Designing a minibinder against a cysteine dioxygenase

A tryptophan on a strand, with tyrosines and histidines nearby, marks this site on a cysteine dioxygenase from Actinomycetes. A helical stretch near the target's C-terminus offers a second surface. All structures and changes in binding described here are computed, and none is measured.

The target sequence: MNPTPIDTTALAELGASERPFRPEECADRARRAAAFVDTAALDRSGPGSYLLLWRNDNSEAWLNTWWQSRDTGYHDHQGSCVGVHVIEGAAWQEGLPVGGPRRARRYGPGESFSFPGSGVHRMDHDAGAVTVHVYSPPIEAIGHYEIVDGELHRTAGPPDEGSPASPRLLDALNSIGR

The starting binder, 69 residues long: MSSFEKILKILRKSADEKSAQEVANILMQNGLDKKLMRKVMLEIKKMYGKEALEEFVDNLDGAYKNSQQ

The predicted pose of the binder on its target:
Amino acid sequence: MNPTPIDTTALAELGASERPFRPEECADRARRAAAFVDTAALDRSGPGSYLLLWRNDNSEAWLNTWWQSRDTGYHDHQGSCVGVHVIEGAAWQEGLPVGGPRRARRYGPGESFSFPGSGVHRMDHDAGAVTVHVYSPPIEAIGHYEIVDGELHRTAGPPDEGSPASPRLLDALNSIGR
Amino acid sequence: MSSFEKILKILRKSADEKSAQEVANILMQNGLDKKLMRKVMLEIKKMYGKEALEEFVDNLDGAYKNSQQ
Repeated sequence: MNPTPIDTTALAELGASERPFRPEECADRARRAAAFVDTAALDRSGPGSYLLLWRNDNSEAWLNTWWQSRDTGYHDHQGSCVGVHVIEGAAWQEGLPVGGPRRARRYGPGESFSFPGSGVHRMDHDAGAVTVHVYSPPIEAIGHYEIVDGELHRTAGPPDEGSPASPRLLDALNSIGR
Repeated sequence: MSSFEKILKILRKSADEKSAQEVANILMQNGLDKKLMRKVMLEIKKMYGKEALEEFVDNLDGAYKNSQQ
């Protein structure tokens, strides 16, 4: 039996839009993108992987596999909203939206959620999770935070990387070869 | 086989989108070790030129940002 290749044309059409998505639209697109994922064909070796499903001016989508558990810590997308759909396993999200209540919930297979571009959230993916993430507009930067005595405090991000953790991979590792 | 040797094997076959994503995932699995990343970037530039390197860097940056979600 030959594996079916991912239908990149159908995924590009699913992601096409004339404007960025609202958070709920990101979740809808993440759910619909799952129809193109053959979980029997996934490579389950290693810690997991990230596969780009589409990227355009208004959104990007990723298939993420989490064979080891992953707690993201508190972060924001600095204006980009997100929709997440759980295909396999589970993910926990704690959201700290601007102007709204804190919310925390675990999501299992077939469930979706979204989060606005203005808030801080944290996800903890169980080992074995398979998720689709749609961001709109595409992520430009990430802020990292900690909660100290009930207050959010901006942090520098991972060691030696800073926050946003990449600045385009430290200016392409300080302009290699020069 | 080391991660760098695995990456070189992939790059010697091609620099298409699938290969770029495979290499990016190996680098991510190694915690974006700066020494490994530098060696890989130098090889991409040598094999495929500056434009291919810039595309690879953009792809790796995108994968990194997504991994933080």

At the start, the binder's helix 2 lies against target residues Pro47 to Leu52, and helix 3 meets the target's C-terminal helix. Helix 4 runs from that helix to the target's Trp62 and Tyr135. Each trial edits the current lead, initially this starting design.

Trial 1. The N66H variant is predicted to be a far weaker binder than the current lead. Binder Asn66, in helix 4, rests against target Trp62 and Tyr135 and hydrogen-bonds to Asn64 and Tyr135. The variant cannot be placed reliably, so any crowding by the larger histidine ring is conjecture.

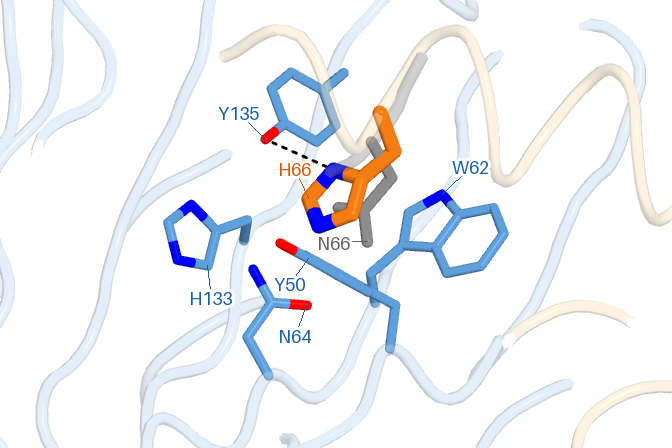
N66H beside target Trp62, Asn64 and Tyr135, with the old side chain gray, the new one orange and target residues blue. Only one of the repeated predictions is pictured each time, with dashes for its possible hydrogen bonds; the description keeps to bonds found in a majority of the models.

Trial 2. Carrying M28Q/K65Y, the binder is expected to bind much less readily. Binder Met28, in helix 2, only grazes target Tyr50, while Lys65, in helix 4, lies along target Ile139 and Ile142 and hydrogen-bonds to the Ile139 backbone. No dependable complex emerges, and the effects of the two replacements cannot be separated.

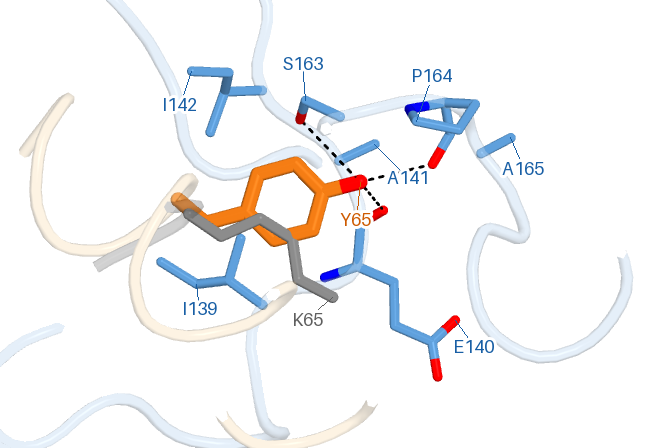
K65Y with target Ile139, Glu140 and Ile142.

Trial 3. N25W/S67F appears, in the model, to impair binding severely. Binder Asn25 touches target Ser49 and hydrogen-bonds to the Tyr50 backbone, and binder Ser67 sits against Tyr50 and bonds through its backbone to Arg70. Large aromatics may not fit where these small polar residues sit, but the variant's placement is too uncertain to tell.

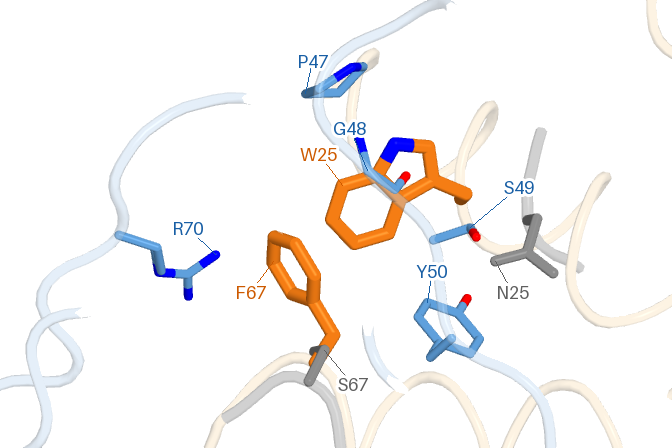
N25W/S67F near target Ser49, Tyr50 and Arg70.

Trial 4. With R38F/D61I in place, the binder is predicted to fall far below the current lead. Binder Arg38, in helix 3, skims target Leu173 and Ile176, and Asp61, in helix 4, hydrogen-bonds to target Ser166. An isoleucine side chain cannot make that bond, though with paired replacements and no trustworthy structure the cause stays open.

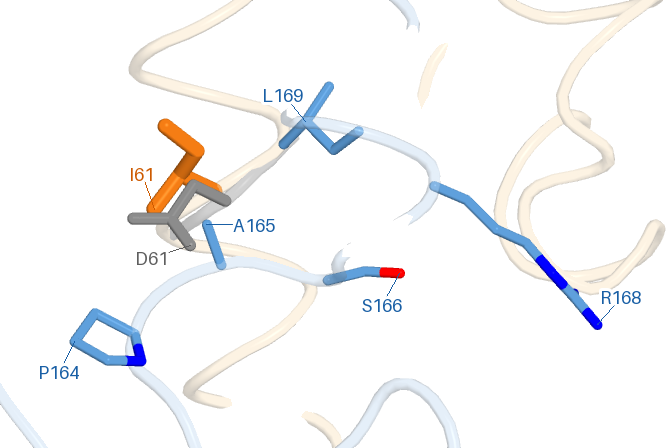
D61I with target Ala165, Ser166 and Leu169.

Trial 5. The L60F variant is a weaker binder by prediction. Leucine and phenylalanine at this helix 4 position both contact target Leu169, and binder Tyr64 even gains contact with target Pro158. The contacts do not explain the decline.

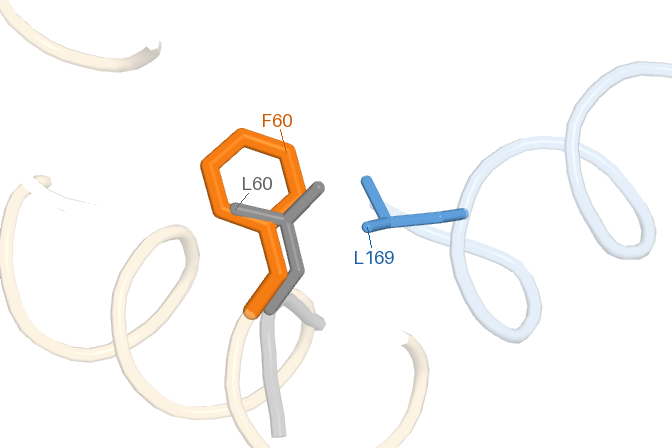
L60F beside target Leu169.

Trial 6. Given Y64F, the binder is modelled as binding far less readily. Binder Tyr64, in helix 4, leans on target Ser166, and the variant yields no reliable arrangement. Only a hydroxyl is removed, which suggests that it matters, although it has no identified hydrogen bond to the target.

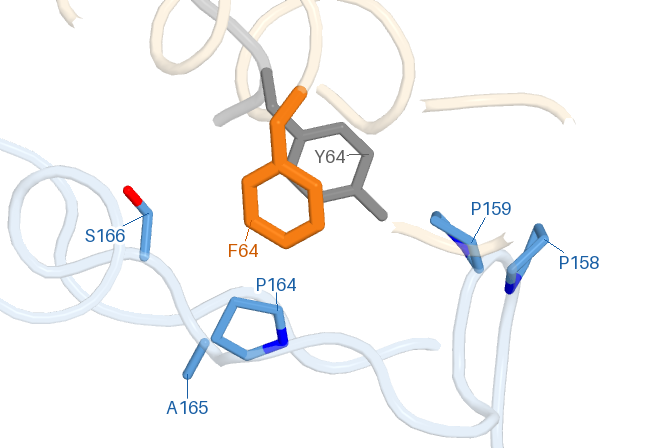
Y64F near target Pro158, Ala165 and Ser166.

Trial 7. Y64L appears to impair predicted binding sharply. Leucine removes both ring and hydroxyl from the binder residue facing target Ser166, and again the complex is uncertain. Together with the phenylalanine result, this implies that hydrophobic character alone is not enough here.

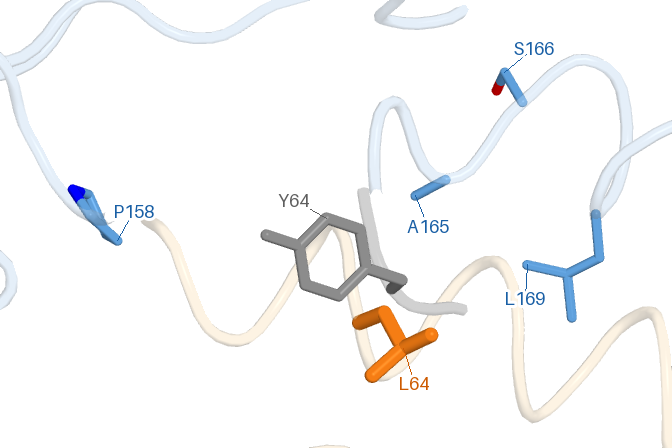
Y64L near target Ala165, Ser166 and Leu169.

Trial 8. With L42K/E54D in place, the binder roughly matches the current lead in predicted binding. In helix 3, binder Lys42 keeps the leucine's contact with target Ile176 and reaches Arg178, hydrogen-bonding to its backbone. Binder Arg38 and Lys45 also gain contacts nearby. In helix 4, the shorter Asp54 keeps a backbone hydrogen bond to target Arg168 but loses the salt bridge. Gains and losses may cancel, and the pair is not carried forward.

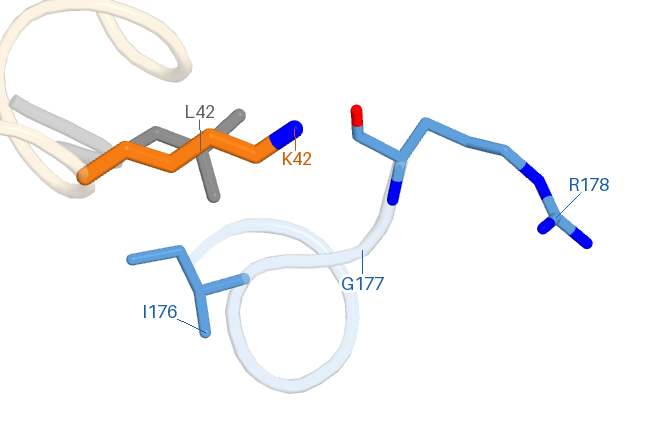
L42K with target Ile176, Gly177 and Arg178.

Trial 9. The N66L variant is computed to be a much weaker binder. Binder Leu66 touches target Tyr50 as well as Trp62 and Tyr135, but cannot hydrogen-bond to Asn64 or Tyr135. Other contacts shift, and binder Gln29 loses its bond to the target's Gly48 backbone. Since histidine also fares poorly, the site seems to need asparagine's particular combination of shape and polarity.

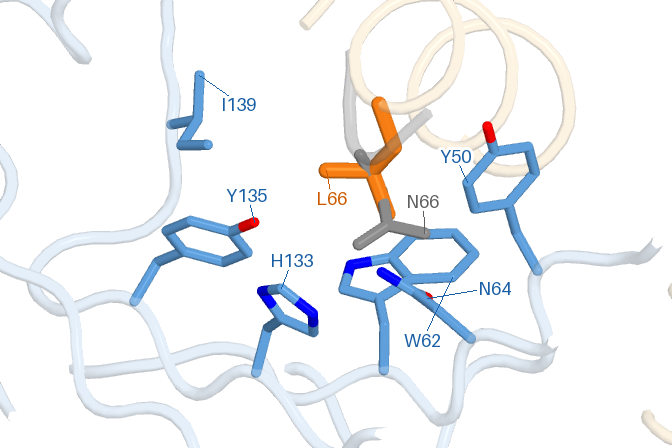
N66L among target Tyr50, Trp62, Asn64 and Tyr135.

Trial 10. Bearing E54D/A63P, the binder is expected to bind far less readily. Binder Glu54 pairs with target Arg168 and Ala63 touches target Trp62, but the variant has no credible placement. E54D was tolerated alongside L42K, so suspicion falls on the proline, which lacks a backbone amide hydrogen and could distort helix 4.

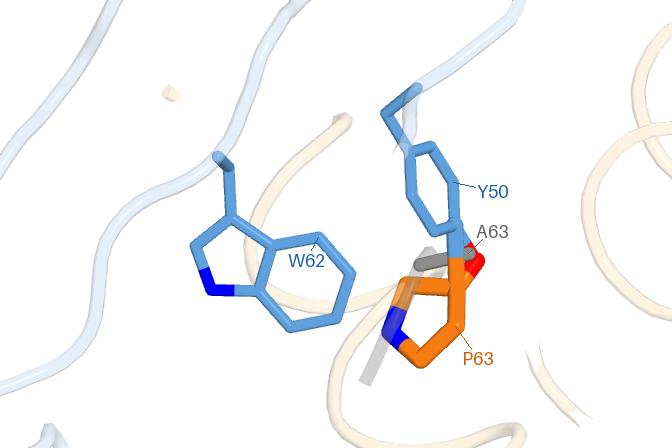
A63P beside target Tyr50 and Trp62.

Trial 11. K65I/N66H appears to impair modelled binding greatly. It alters the neighbouring binder residues that hydrogen-bond to the target's Ile139 backbone and to Asn64 and Tyr135, and the new contacts cannot be established. N66H alone already does comparable harm, so little is learned about Ile65.

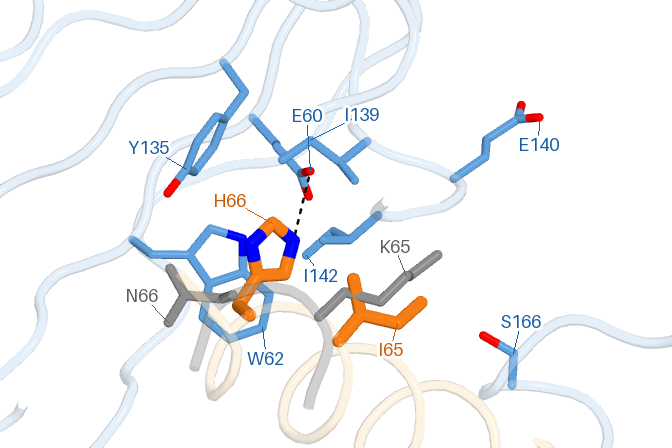
K65I/N66H with target Trp62, Tyr135, Ile139 and Glu140.

Trial 12. With M28F in place, the binder is predicted to underperform the current lead. Binder Phe28 settles against target Tyr50, which methionine only brushed, but the adjacent Gln29 loses its hydrogen bond to the target's Gly48 backbone. The ring may cost more in local fit than it gains in contact.

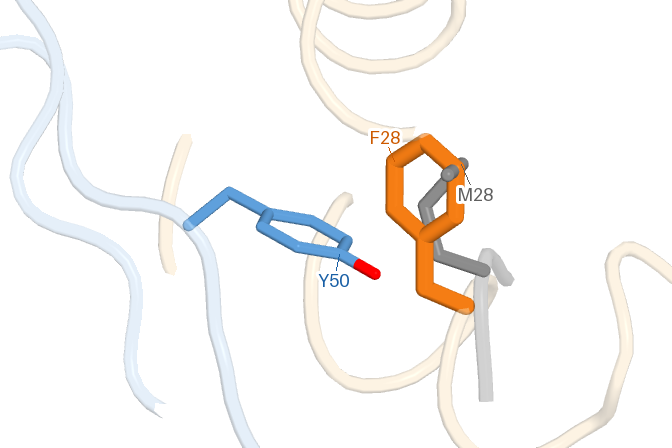
M28F beside target Tyr50.

Trial 13. The Q69M variant is about the same as the current lead in predicted binding. The binder's terminal Gln69 hydrogen-bonds to target His75 and His77 and touches His77, Tyr135 and Ile139. Methionine gives up the bonds but lies against all these residues and Ile142. Nonpolar contact plausibly compensates, and the lead keeps glutamine.

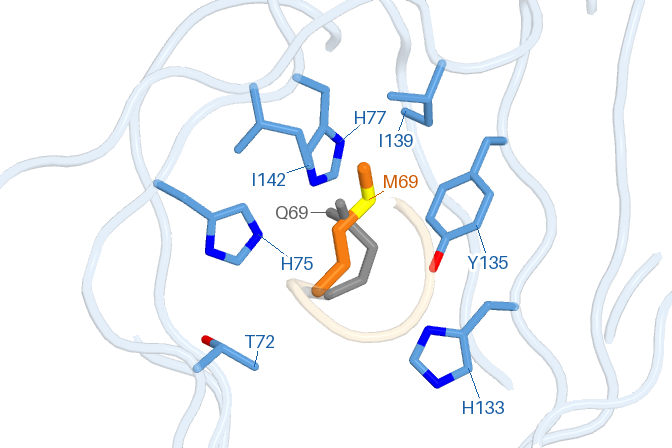
Q69M among target His75, His77, Tyr135, Ile139 and Ile142.

Trial 14. Carrying M28W/L53F, the binder is computed to bind much less readily. Binder Trp28 presses on target Tyr50, and Phe53, in helix 4, meets target Ala172 and Ile176, where leucine scarcely reached Ile176. Binder Met41 trades target Ala172 for Leu169. The added bulk may disturb the fit, but neither replacement is isolated.

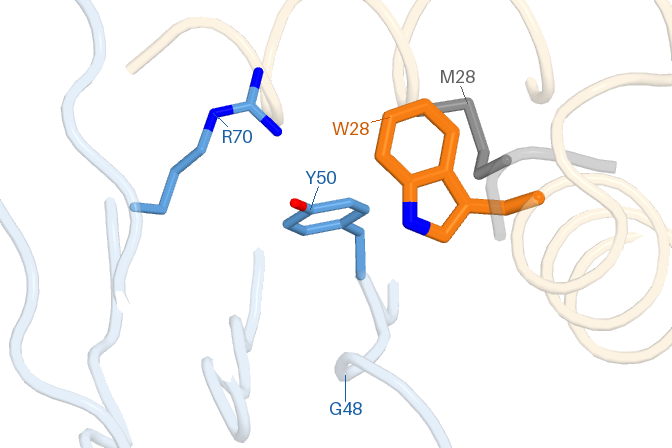
M28W with target Gly48, Tyr50 and Arg70.

Trial 15. G62A/K65I appears to improve predicted binding, and this variant becomes the current lead. Binder Ala62, like the glycine, makes only glancing contact with target Arg55 and Trp62, though alanine generally stabilizes a helix. Binder Ile65 gives up lysine's hydrogen bond and its contact with target Ile142, and nestles against Ile139, Glu140 and Ala165. Target Arg168 changes partners, leaving binder Glu54 for Gly31 and Leu32, while binder Lys34 gains target Asp171. A firmer helix and better nonpolar fit could both contribute, so the credit belongs to the pair.

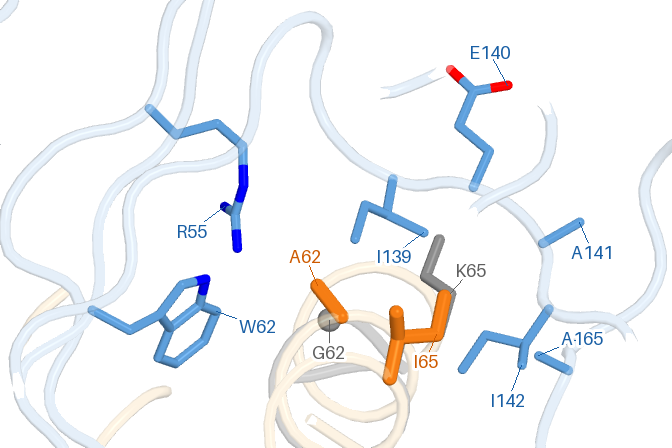
G62A/K65I with target Arg55, Trp62, Ile139, Glu140 and Ala165.

Trial 16. With N66H in place, the binder falls far short of the current lead in predicted binding. Binder His66 keeps the hydrogen bonds to target Asn64 and Tyr135 and adds contact with Tyr50 and His133. These contacts do not account for the drop, but they suggest that hydrogen bonding alone does not satisfy this position.

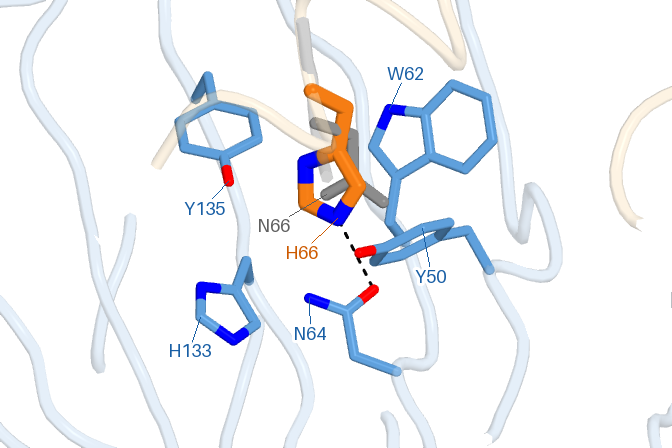
N66H among target Tyr50, Trp62, Asn64, His133 and Tyr135.

Trial 17. The A63M variant is predicted to be a far stronger binder and becomes the current lead. Binder Ala63, in helix 4, touches only target Trp62, whereas methionine reaches Tyr50 too. Its long, flexible, nonpolar side chain probably fills space between these aromatic rings that alanine leaves empty.

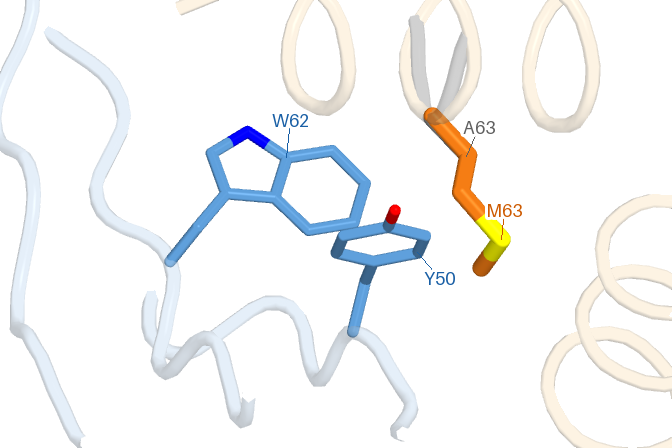
A63M beside target Tyr50 and Trp62.

Trial 18. Given N66H, this lead is expected to bind much less readily. Binder His66 contacts target Tyr50, Trp62, Asn64 and Tyr135 but no longer hydrogen-bonds to Tyr135. Farther away, binder Gly31 and Leu32 lose target Arg168, and Lys34 loses contact with Asp171. The consistent penalty across backgrounds again points to a poor fit for the ring.

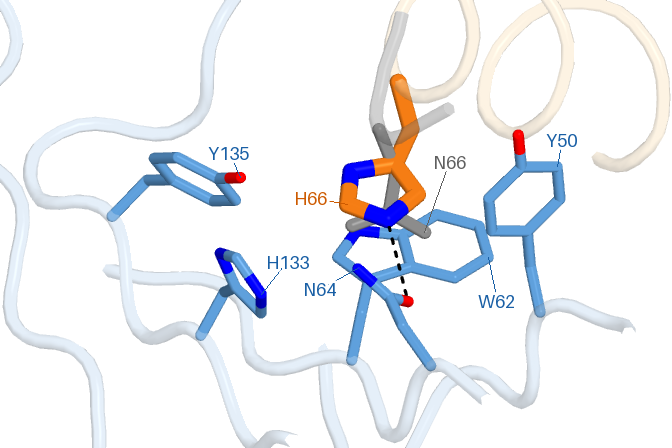
N66H with target Tyr50, Trp62, Asn64 and Tyr135.

The best design overall carries G62A/A63M/K65I. It is predicted to bind far better than the start, and its interface is modelled with confidence.

The final sequence: MSSFEKILKILRKSADEKSAQEVANILMQNGLDKKLMRKVMLEIKKMYGKEALEEFVDNLDAMYINSQQ

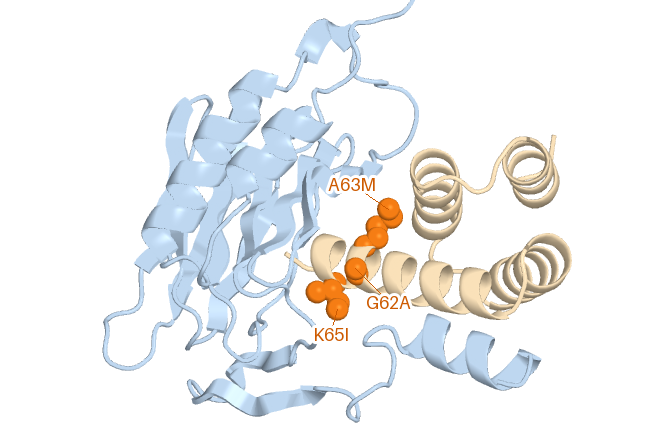
The whole final complex, with the target pale blue, the binder pale orange and side chains that differ from the start as orange spheres.

The predictions favor a binder anchored by the end of helix 4. They prefer methionine at binder position 63 against target Tyr50 and Trp62, tyrosine at 64 beside Ala165 and Ser166, and asparagine at 66 bonded to Asn64 and Tyr135. Isoleucine at binder position 65, against target Ile139, is favored together with alanine at 62. Position 69 accepts glutamine or methionine.

In the final model, the binder's nonpolar Met37, Met41, Leu42, Val57 and Leu60 cover the target's C-terminal helix, while its polar Gln21, Asn25, Gln29 and Asp61 hydrogen-bond to target backbone. Most of these are not tested singly.

The predictions argue against histidine or leucine at binder position 66, phenylalanine or leucine at 64, and phenylalanine at 28 or 60. Proline at 63 and new aromatics at 25, 38, 53, 65 or 67 are suspect, but only from paired replacements. Extra contact alone is a poor guide on this target, since several bulkier variants touch more of it and are still predicted to bind less well.